# Fitting a minibinder to the strands of an Ig-like domain

A site built mostly from β-strands poses a double chemical problem. Its exposed backbone groups need hydrogen-bond partners to replace the water that a binder displaces, while its nonpolar side chains need a surface of complementary shape. The target here, an Ig-like domain-containing protein from Sauria, presented both demands to a 76-residue minibinder. All structures and outcomes below were predicted computationally, and none was tested by experiment.

Target sequence: MGACRAGVVEVQRSVTAVLGQDVVLPCRYRAQEQEHVVQVTWLKRGPAGSSAEVAVLNREHGEHVQEPYAGRVMRREGGPLEDGAIVLRNAVQGDEGDYECHLITFPMGSFEGRLTLKVLGECRGRG

Starting binder sequence: EETLILDKRRLKPKRRVGEVYVWFDGNDLIIEEKGRRIIFPLTEDISNEEIAQYIKRVLRSKYGIKNVKVEVISEQ

Predicted starting complex, target first:
């Protein structure tokens, strides 16, 4: 046991979206006393271990969404970043894949949650 | 083993370990790798030693950098 205790990241391992609809990508940090989340970085894994940044949520500097996701990603709720869930709007087939939320906490450092997003096949007219 | 000395008295005195840069910008501690920033607002009475330990923890936990000593100095 080290000198400090860290909180716990809570994520669903699998999330399903319907093509054309919004989906929540959950990421929550159950902070211990004296911990707080300063920044959440959402990444999508790419080929050969690469990663693409989706969005950065910062306690003081707001949300910054990367170009492929501009206008489609937002925080699910305001308030403390311990709830770092995002909404991905208008899901497309290319959104399918593995995502990571990287929680930057004080004082304990960085922790990661991982989930897989499945996108159900297209059915035109599904609202 | 590398020692990273960060001086709050200097505007944007970036320091580098591996491919990671660390510096202060106003009341923000900034840690950046390849254009991706962690911006940590220093809004509490956080001691220089606590900031140094925090930087070390982030370097280890996020970037896998384990062989670094960190020291923070400030104006007084």
């Amino acid at each position: 046991m080290g000198a400090c205790r860290a909180g716990v990241v809570e994520v669903q391992r699998s999330v399903t979206a319907v093509l054309g609809q919004d989906v929540v990508l959950p990421c929550r940090y159950r902070a211990q006393e004296q911990e707080h989340v300063v920044q959440v970085t959402w990444l999508k894994r790419g080929p050969a271990g690469s990663s693409a940044e989706v969005a950065v949520l910062n306690r003081e500097h707001g949300e910054h969404v990367q170009e492929p996701y501009a206008g489609r990603v937002m925080r699910r709720e305001g308030g403390p970043l311990e709830d770092g869930a995002i909404v991905l709007r208008n899901a497309v087939q290319g959104d399918e894949g593995d995502y990571e939320c990287h929680l930057i906490t004080f004082p304990m450092g960085s922790f990661e949650g991982r989930l897989t997003l499945k996108v159900l096949g297209e059915c035109r007219g599904r609202g | 083993e590398e020692t990273l000395i960060l001086d709050k008295r200097r505007l944007k005195p970036k320091r580098r370990v591996g491919e990671v840069y660390v510096w202060f910008d106003g009341n923000d501690l900034i840690i950046e790798e390849k254009g991706r920033r962690i911006i940590f607002p220093l809004t509490e009475d956080i001691s220089n030693e606590e900031i140094a330990q925090y930087i070390k923890r982030v370097l280890r936990s996020k970037y896998g950098i384990k062989n670094v000593k960190v020291e923070v100095i400030s104006e007084q």

In the starting model, the binder's fifth strand formed backbone hydrogen bonds with target Gln39 and Asn58, and its first helix lay along the target stretch from His102 to Ser110. Each candidate was compared with the parent sequence, meaning the best design up to that point.

## Phe40Met and Ser61Thr

The first candidate changed two binder residues. Phe40, in the fifth strand, rested against target Val38 and Phe106, while Ser61, in the helix, touched target Ser110 and hydrogen-bonded to its backbone. The pair came out ahead in the prediction and became part of the parent sequence.

Met40 and Thr61 kept the same partners. A flexible methionine may have fitted more easily than a rigid ring, or threonine's extra methyl group may have helped, but neither change was tested alone.

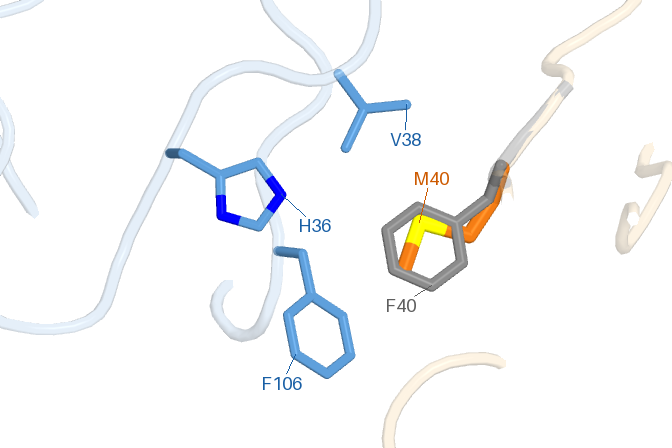
Phe40Met is shown near target His36, Val38 and Phe106, with the old side chain gray, the new one orange and target residues blue. These views use one predicted model apiece and draw its polar contacts as dashes; the discussion ignores those that don't recur across predictions.

## Gln53Leu

Binder Gln53, a helix residue without a steady target contact, became leucine. The prediction placed this candidate about level with the parent sequence, which was retained. Leucine found no steady partner either, so its nonpolar surface presumably had little to cover.

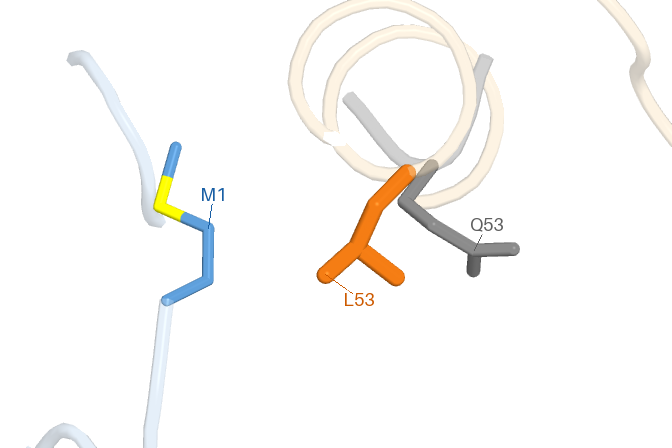
Gln53Leu is shown with target Met1.

## Val58Phe

Val58 of the binder helix only grazed target Gly109 before being replaced by phenylalanine. The outcome was essentially a tie, and valine stayed.

The ring reached target Ile104, Gly109 and Ser110, and binder Arg36 gained contact with target Leu43. However, binder Thr61 lost its hydrogen bond to the target's Ser110 backbone. The gains and the loss may have canceled.

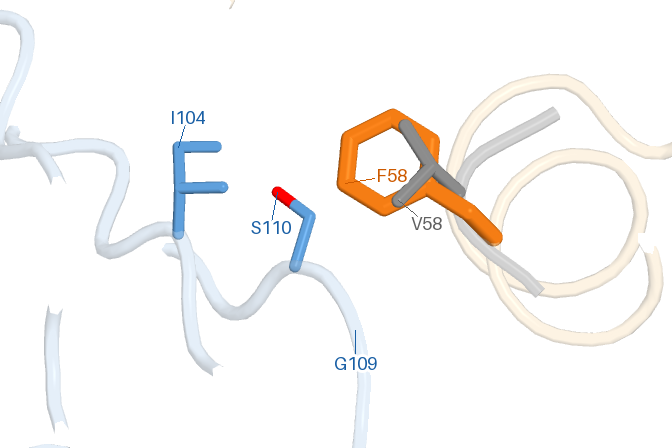
Val58Phe is shown beside target Ile104, Gly109 and Ser110.

## Ile39Thr and Arg57Tyr

Binder Ile39 paired its backbone with target Gln39 and Asn58 and leaned on target His61. Binder Arg57, in the helix, hydrogen-bonded to the backbone of target Pro107 and lay against Met108. With threonine and tyrosine in their respective places, the candidate came out far behind and was dropped.

The model could not place this binder with confidence, so there were no reliable new contacts to interpret. Either change, or both, could have been responsible.

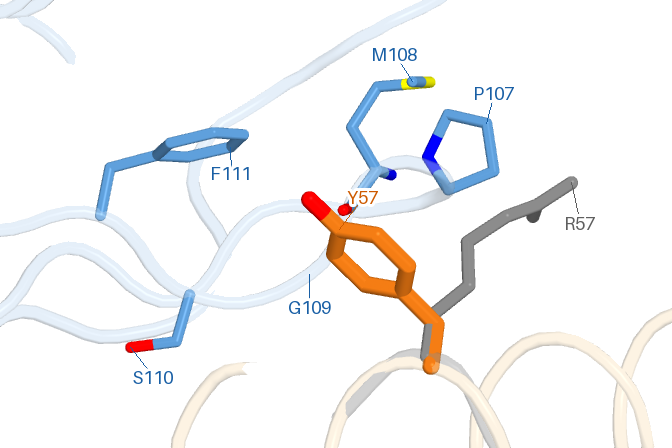
Arg57Tyr, with the variant laid onto the earlier design's pose, is shown near target Pro107, Met108, Gly109, Ser110 and Phe111.

## Tyr54Phe

Tyr54 in the binder helix lay against target Thr105, Phe106 and Pro107 and hydrogen-bonded to the Thr105 backbone. Changing it to phenylalanine removed only the hydroxyl group. This put the candidate far ahead in the prediction, and it became the parent sequence.

Phe54 gave up the hydrogen bond and settled against target Ile104, Phe106 and Pro107. Elsewhere, binder Arg36 formed a salt bridge with target Glu53, and binder Lys62 lost contact with target Ile104. A buried hydroxyl must repay the cost of leaving water, and this one perhaps had not. Without it, the ring could probably sit more comfortably among nonpolar neighbors.

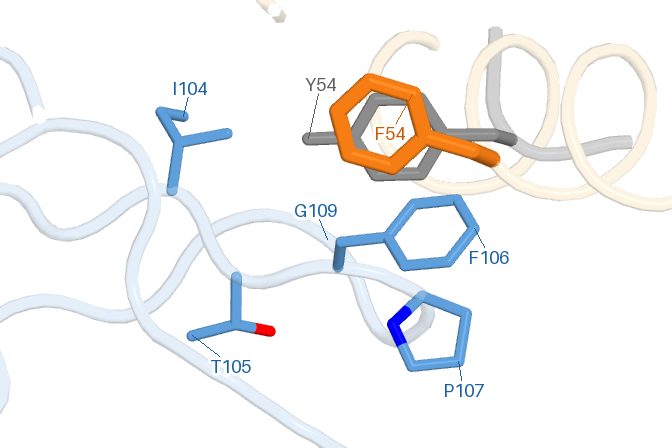
Tyr54Phe is shown among target Ile104, Thr105, Phe106, Pro107 and Gly109.

## Ile38Pro

Proline was substituted for binder Ile38, a fifth-strand residue that pressed against target Ile104. The candidate finished far behind the parent sequence and was discarded.

Pro38 only brushed target Gln39 and Ile104, and binder Arg36 no longer lay against target Glu53. Proline lacks a backbone NH and restricts the chain's angles, so it may have distorted the pairing strand as well as giving up isoleucine's fit.

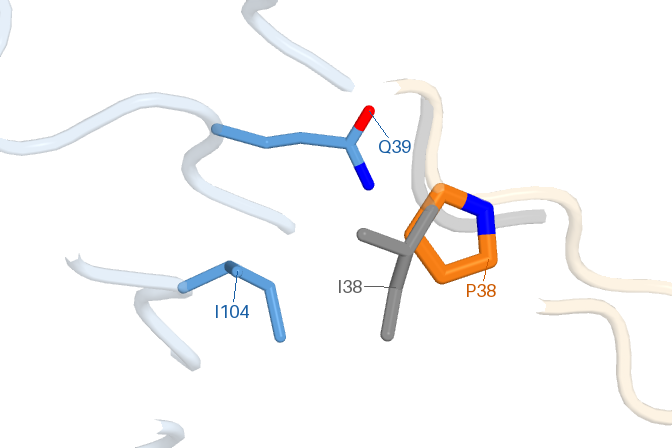
Ile38Pro is shown next to target Gln39 and Ile104.

## Gln53Leu and Ser74Asp

Gln53Leu returned alongside Ser74Asp, in a loop near the binder's C-terminus. Neither original residue had a steady target contact. The prediction showed no appreciable difference, and neither change was kept. The replacements also stayed clear of the target, which probably explained why even an added charge mattered little.

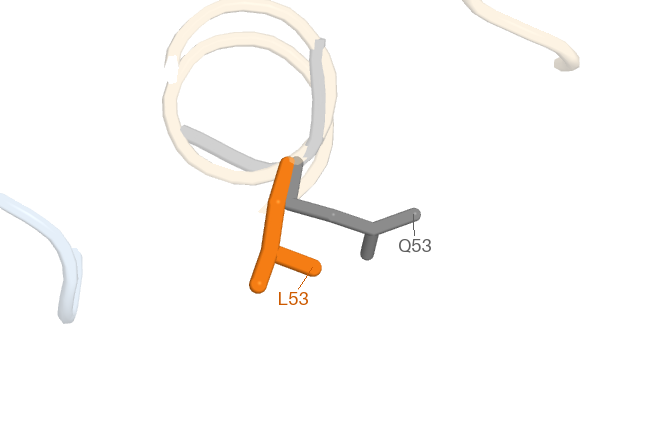
Gln53Leu is shown with no target residue close enough to be drawn.

## Met40Trp and Glu50Gln

Binder Met40, which contacted target Val38 and Phe106, became tryptophan. Glu50 in the binder helix, just within reach of target Phe106, became glutamine. Together they came out far behind, leaving the parent sequence as it was.

The new residues had the same partners as the old, but binder Phe54 lost contact with target Pro107. The bulky indole might have crowded the region around target Phe106, although this candidate alone could not separate that effect from the loss of charge.

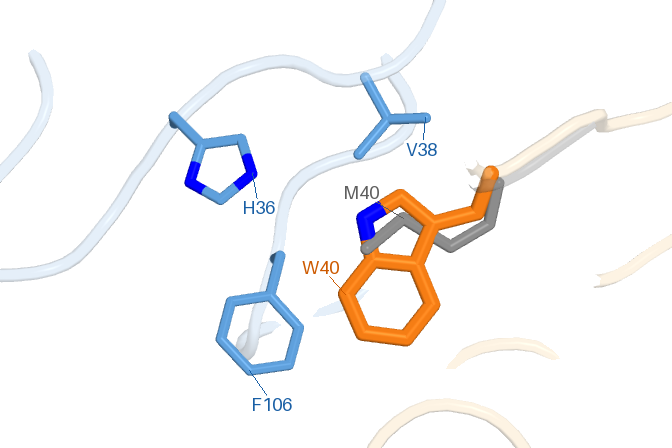
Met40Trp is shown near target His36, Val38 and Phe106.

## Glu50Gln

Here the only change was glutamine for binder Glu50, with its marginal contact to target Phe106. It came out about even in the prediction and was not adopted. Gln50 remained just as peripheral. Since removing the charge was tolerated, tryptophan was the likely cause of the preceding setback.

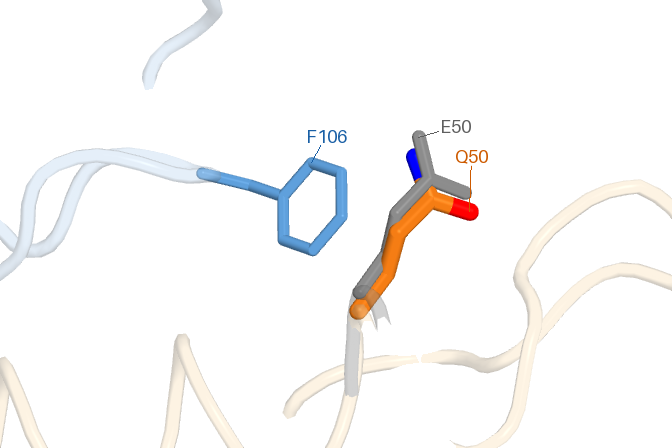
Glu50Gln is shown with target Phe106.

## Pro13Arg and Arg57Asn

Binder Pro13, in a loop with no steady target contact, became arginine. Binder Arg57, which hydrogen-bonded to the target's Pro107 backbone and touched Met108, became asparagine. This candidate moved ahead of the parent sequence, and both changes were carried forward.

Asn57 preserved arginine's interactions, Arg13 found no steady partner, and binder Phe54 gained contact with target Thr105. A short amide may have supplied the hydrogen bond with less flexibility to lose, but an indirect contribution from the loop could not be excluded.

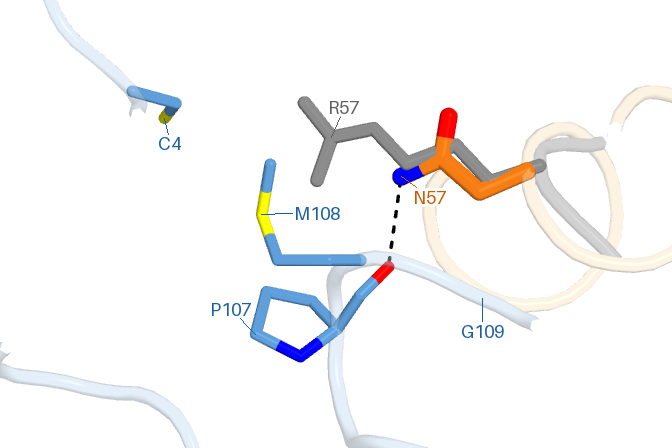
Arg57Asn is shown near target Cys4, Pro107, Met108 and Gly109.

## Met40Leu and Gln53Leu

Leucine replaced both binder Met40, seated against target Val38 and Phe106, and binder Gln53, which by now grazed target Pro107. The candidate came out neither ahead nor behind and was set aside. Leu40 kept methionine's partners, and Leu53 made fuller contact with target Pro107, apparently to little effect.

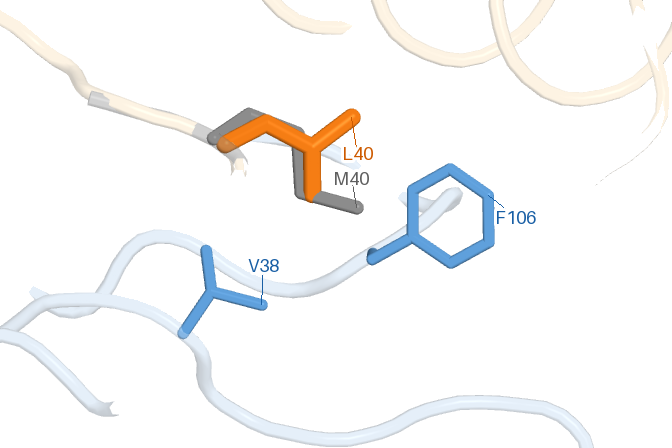
Met40Leu is shown beside target Val38 and Phe106.

## Glu33Arg and Met40Leu

Glu33Arg reversed a charge in the binder's fourth strand, at a position with no steady target contact. It was combined with Met40Leu, again at the position facing target Val38 and Phe106. The prediction was much the same as for the parent sequence, which stood.

Arg33 engaged nothing steadily, Leu40 maintained the existing contacts, and binder Arg36 additionally touched target Ser51. The charge reversal was probably too remote to matter.

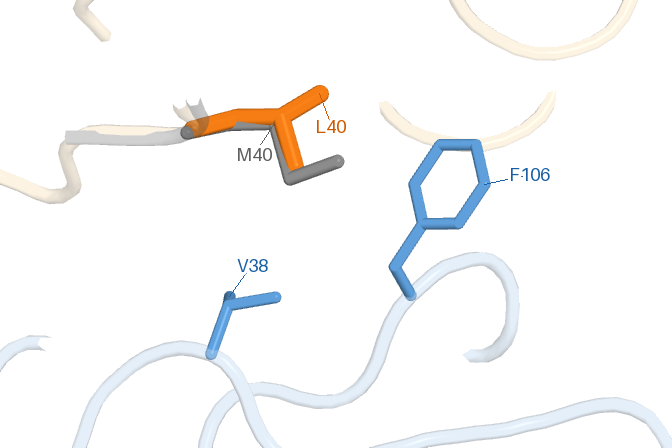
Met40Leu is shown with target Val38 and Phe106.

## Ile38Phe

The binder's Ile38, lying against target Ile104, was exchanged for phenylalanine. The result fell far behind in the prediction, so isoleucine remained.

The ring touched target Val38 and Gln39 as well as Ile104. Binder Lys62 gained contact with target Ile104 but lost its hydrogen bond to His102, and binder Phe54 drew away from target Thr105. The larger side chain seemed to gain its contacts by disturbing the neighboring helix.

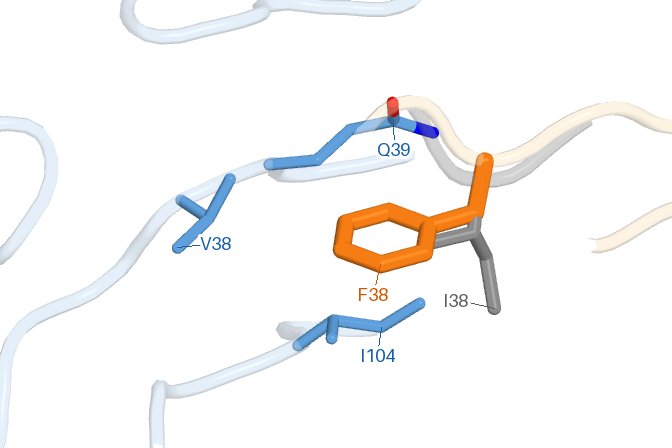
Ile38Phe is shown among target Val38, Gln39 and Ile104.

## Met40Leu

Binder Met40, the partner of target Val38 and Phe106, was changed to leucine on its own. The prediction scarcely distinguished the two, and methionine was kept. Leucine met the same residues, while binder Asp28 added packing against target His61. These similarly sized nonpolar side chains appeared interchangeable here.

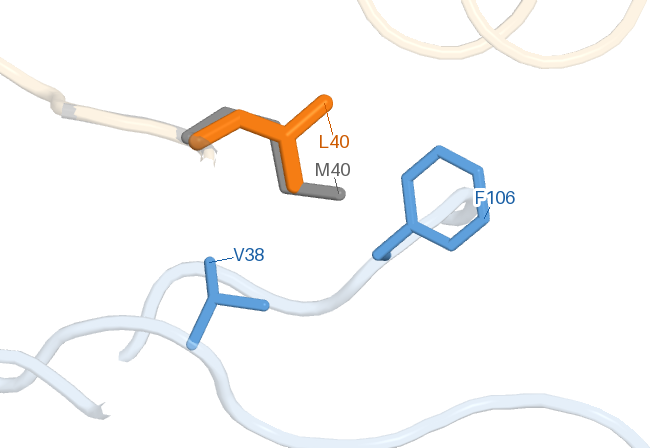
Met40Leu is shown facing target Val38 and Phe106.

## Ile39Leu and Phe54Asn

Binder Ile39, whose backbone paired with target Gln39 and Asn58, became leucine. Binder Phe54, which covered target Ile104 through Pro107, became asparagine. The combination came out behind and went no further.

Leu39 preserved the pairing and touched target His61, and binder Lys62 picked up target Ile104. Asn54 hydrogen-bonded to the target's Thr105 backbone, as tyrosine once had, but packed only against Phe106. Lost nonpolar coverage was a plausible cause, though the effect of Ile39Leu was not isolated.

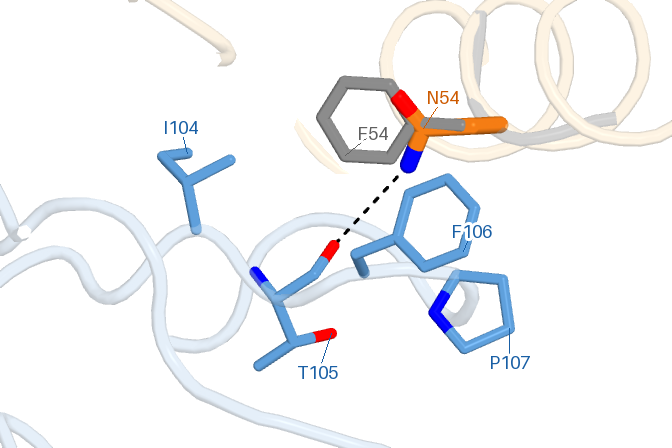
Phe54Asn is shown near target Ile104, Thr105, Phe106 and Pro107.

## Gln53Leu

Binder Gln53, at the fringe of target Pro107, was again changed to leucine alone. The candidate ran about level with the parent sequence and did not replace it. Leucine did rest against that proline, but a contact at the rim probably buried too little surface to matter.

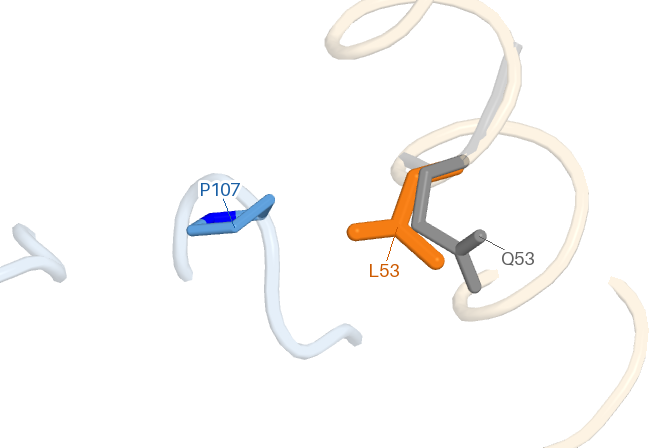
Gln53Leu is shown beside target Pro107.

## Ile38Met and Gln53Arg

Methionine replaced binder Ile38, the partner of target Ile104, and arginine replaced binder Gln53, which skimmed target Pro107. The prediction put this candidate behind, and neither change was retained.

Met38 still contacted target Ile104, while Arg53 only grazed target Pro107 and Met108, so the contacts offered no clear explanation. Losing isoleucine's strand-favoring β-branch would fit the other results at position 38, but arginine could also have contributed.

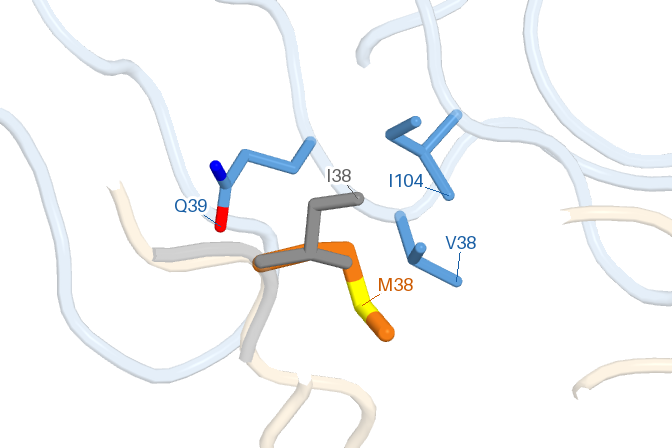
Ile38Met is shown near target Val38, Gln39 and Ile104.

## The resulting design

The best design was the candidate that introduced Pro13Arg and Arg57Asn, and it also carried Phe40Met, Ser61Thr and Tyr54Phe. It came out far ahead of the starting binder, with a confidently predicted interface.

Final binder sequence: EETLILDKRRLKRKRRVGEVYVWFDGNDLIIEEKGRRIIMPLTEDISNEEIAQFIKNVLRTKYGIKNVKVEVISEQ

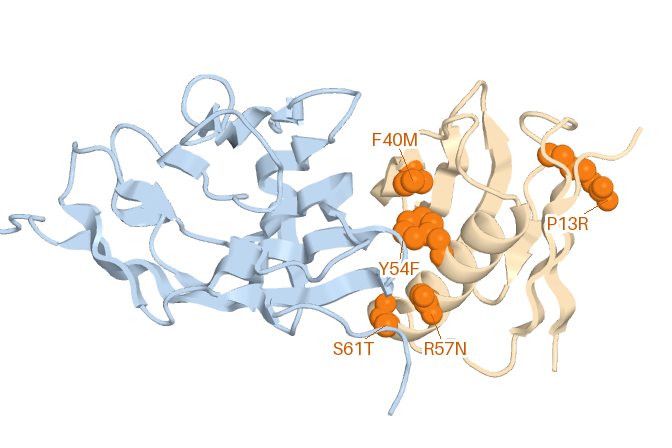
The whole final complex is shown with the target pale blue, the binder pale orange and the side chains that differ from the start as orange spheres.

## What the target asked of a binder

The predictions favored a paired strand beside a closely fitted nonpolar patch. The backbones of binder Arg37 and Ile39 bonded to target Gln39, with Ile39 also bonding to Asn58. Binder position 38 did best with isoleucine against target Ile104, and position 40 suited methionine or leucine against target Val38 and Phe106. The clearest single gain came from phenylalanine at binder position 54, spanning target Ile104 through Pro107. Binder Ile46 added cover on target Phe106, and binder Pro41 on target Glu60.

Around this patch, the favored design used polar side chains. Binder Asn57, Thr61 and Arg36 hydrogen-bonded to the target backbone at Pro107, Ser110 and Ser51, respectively, while binder Asp28 and Lys62 bonded to target His61 and His102.

The predictions argued against proline or phenylalanine at binder position 38, a tyrosine hydroxyl at 54, and probably tryptophan at 40 and asparagine at 54. Ile39Thr with Arg57Tyr and Ile38Met with Gln53Arg were disfavored as pairs. Extra nonpolar contact at binder positions 53 and 58 brought no clear benefit. Overall, the predictions favored side chains that fitted around target Ile104 and Phe106 without displacing their neighbors.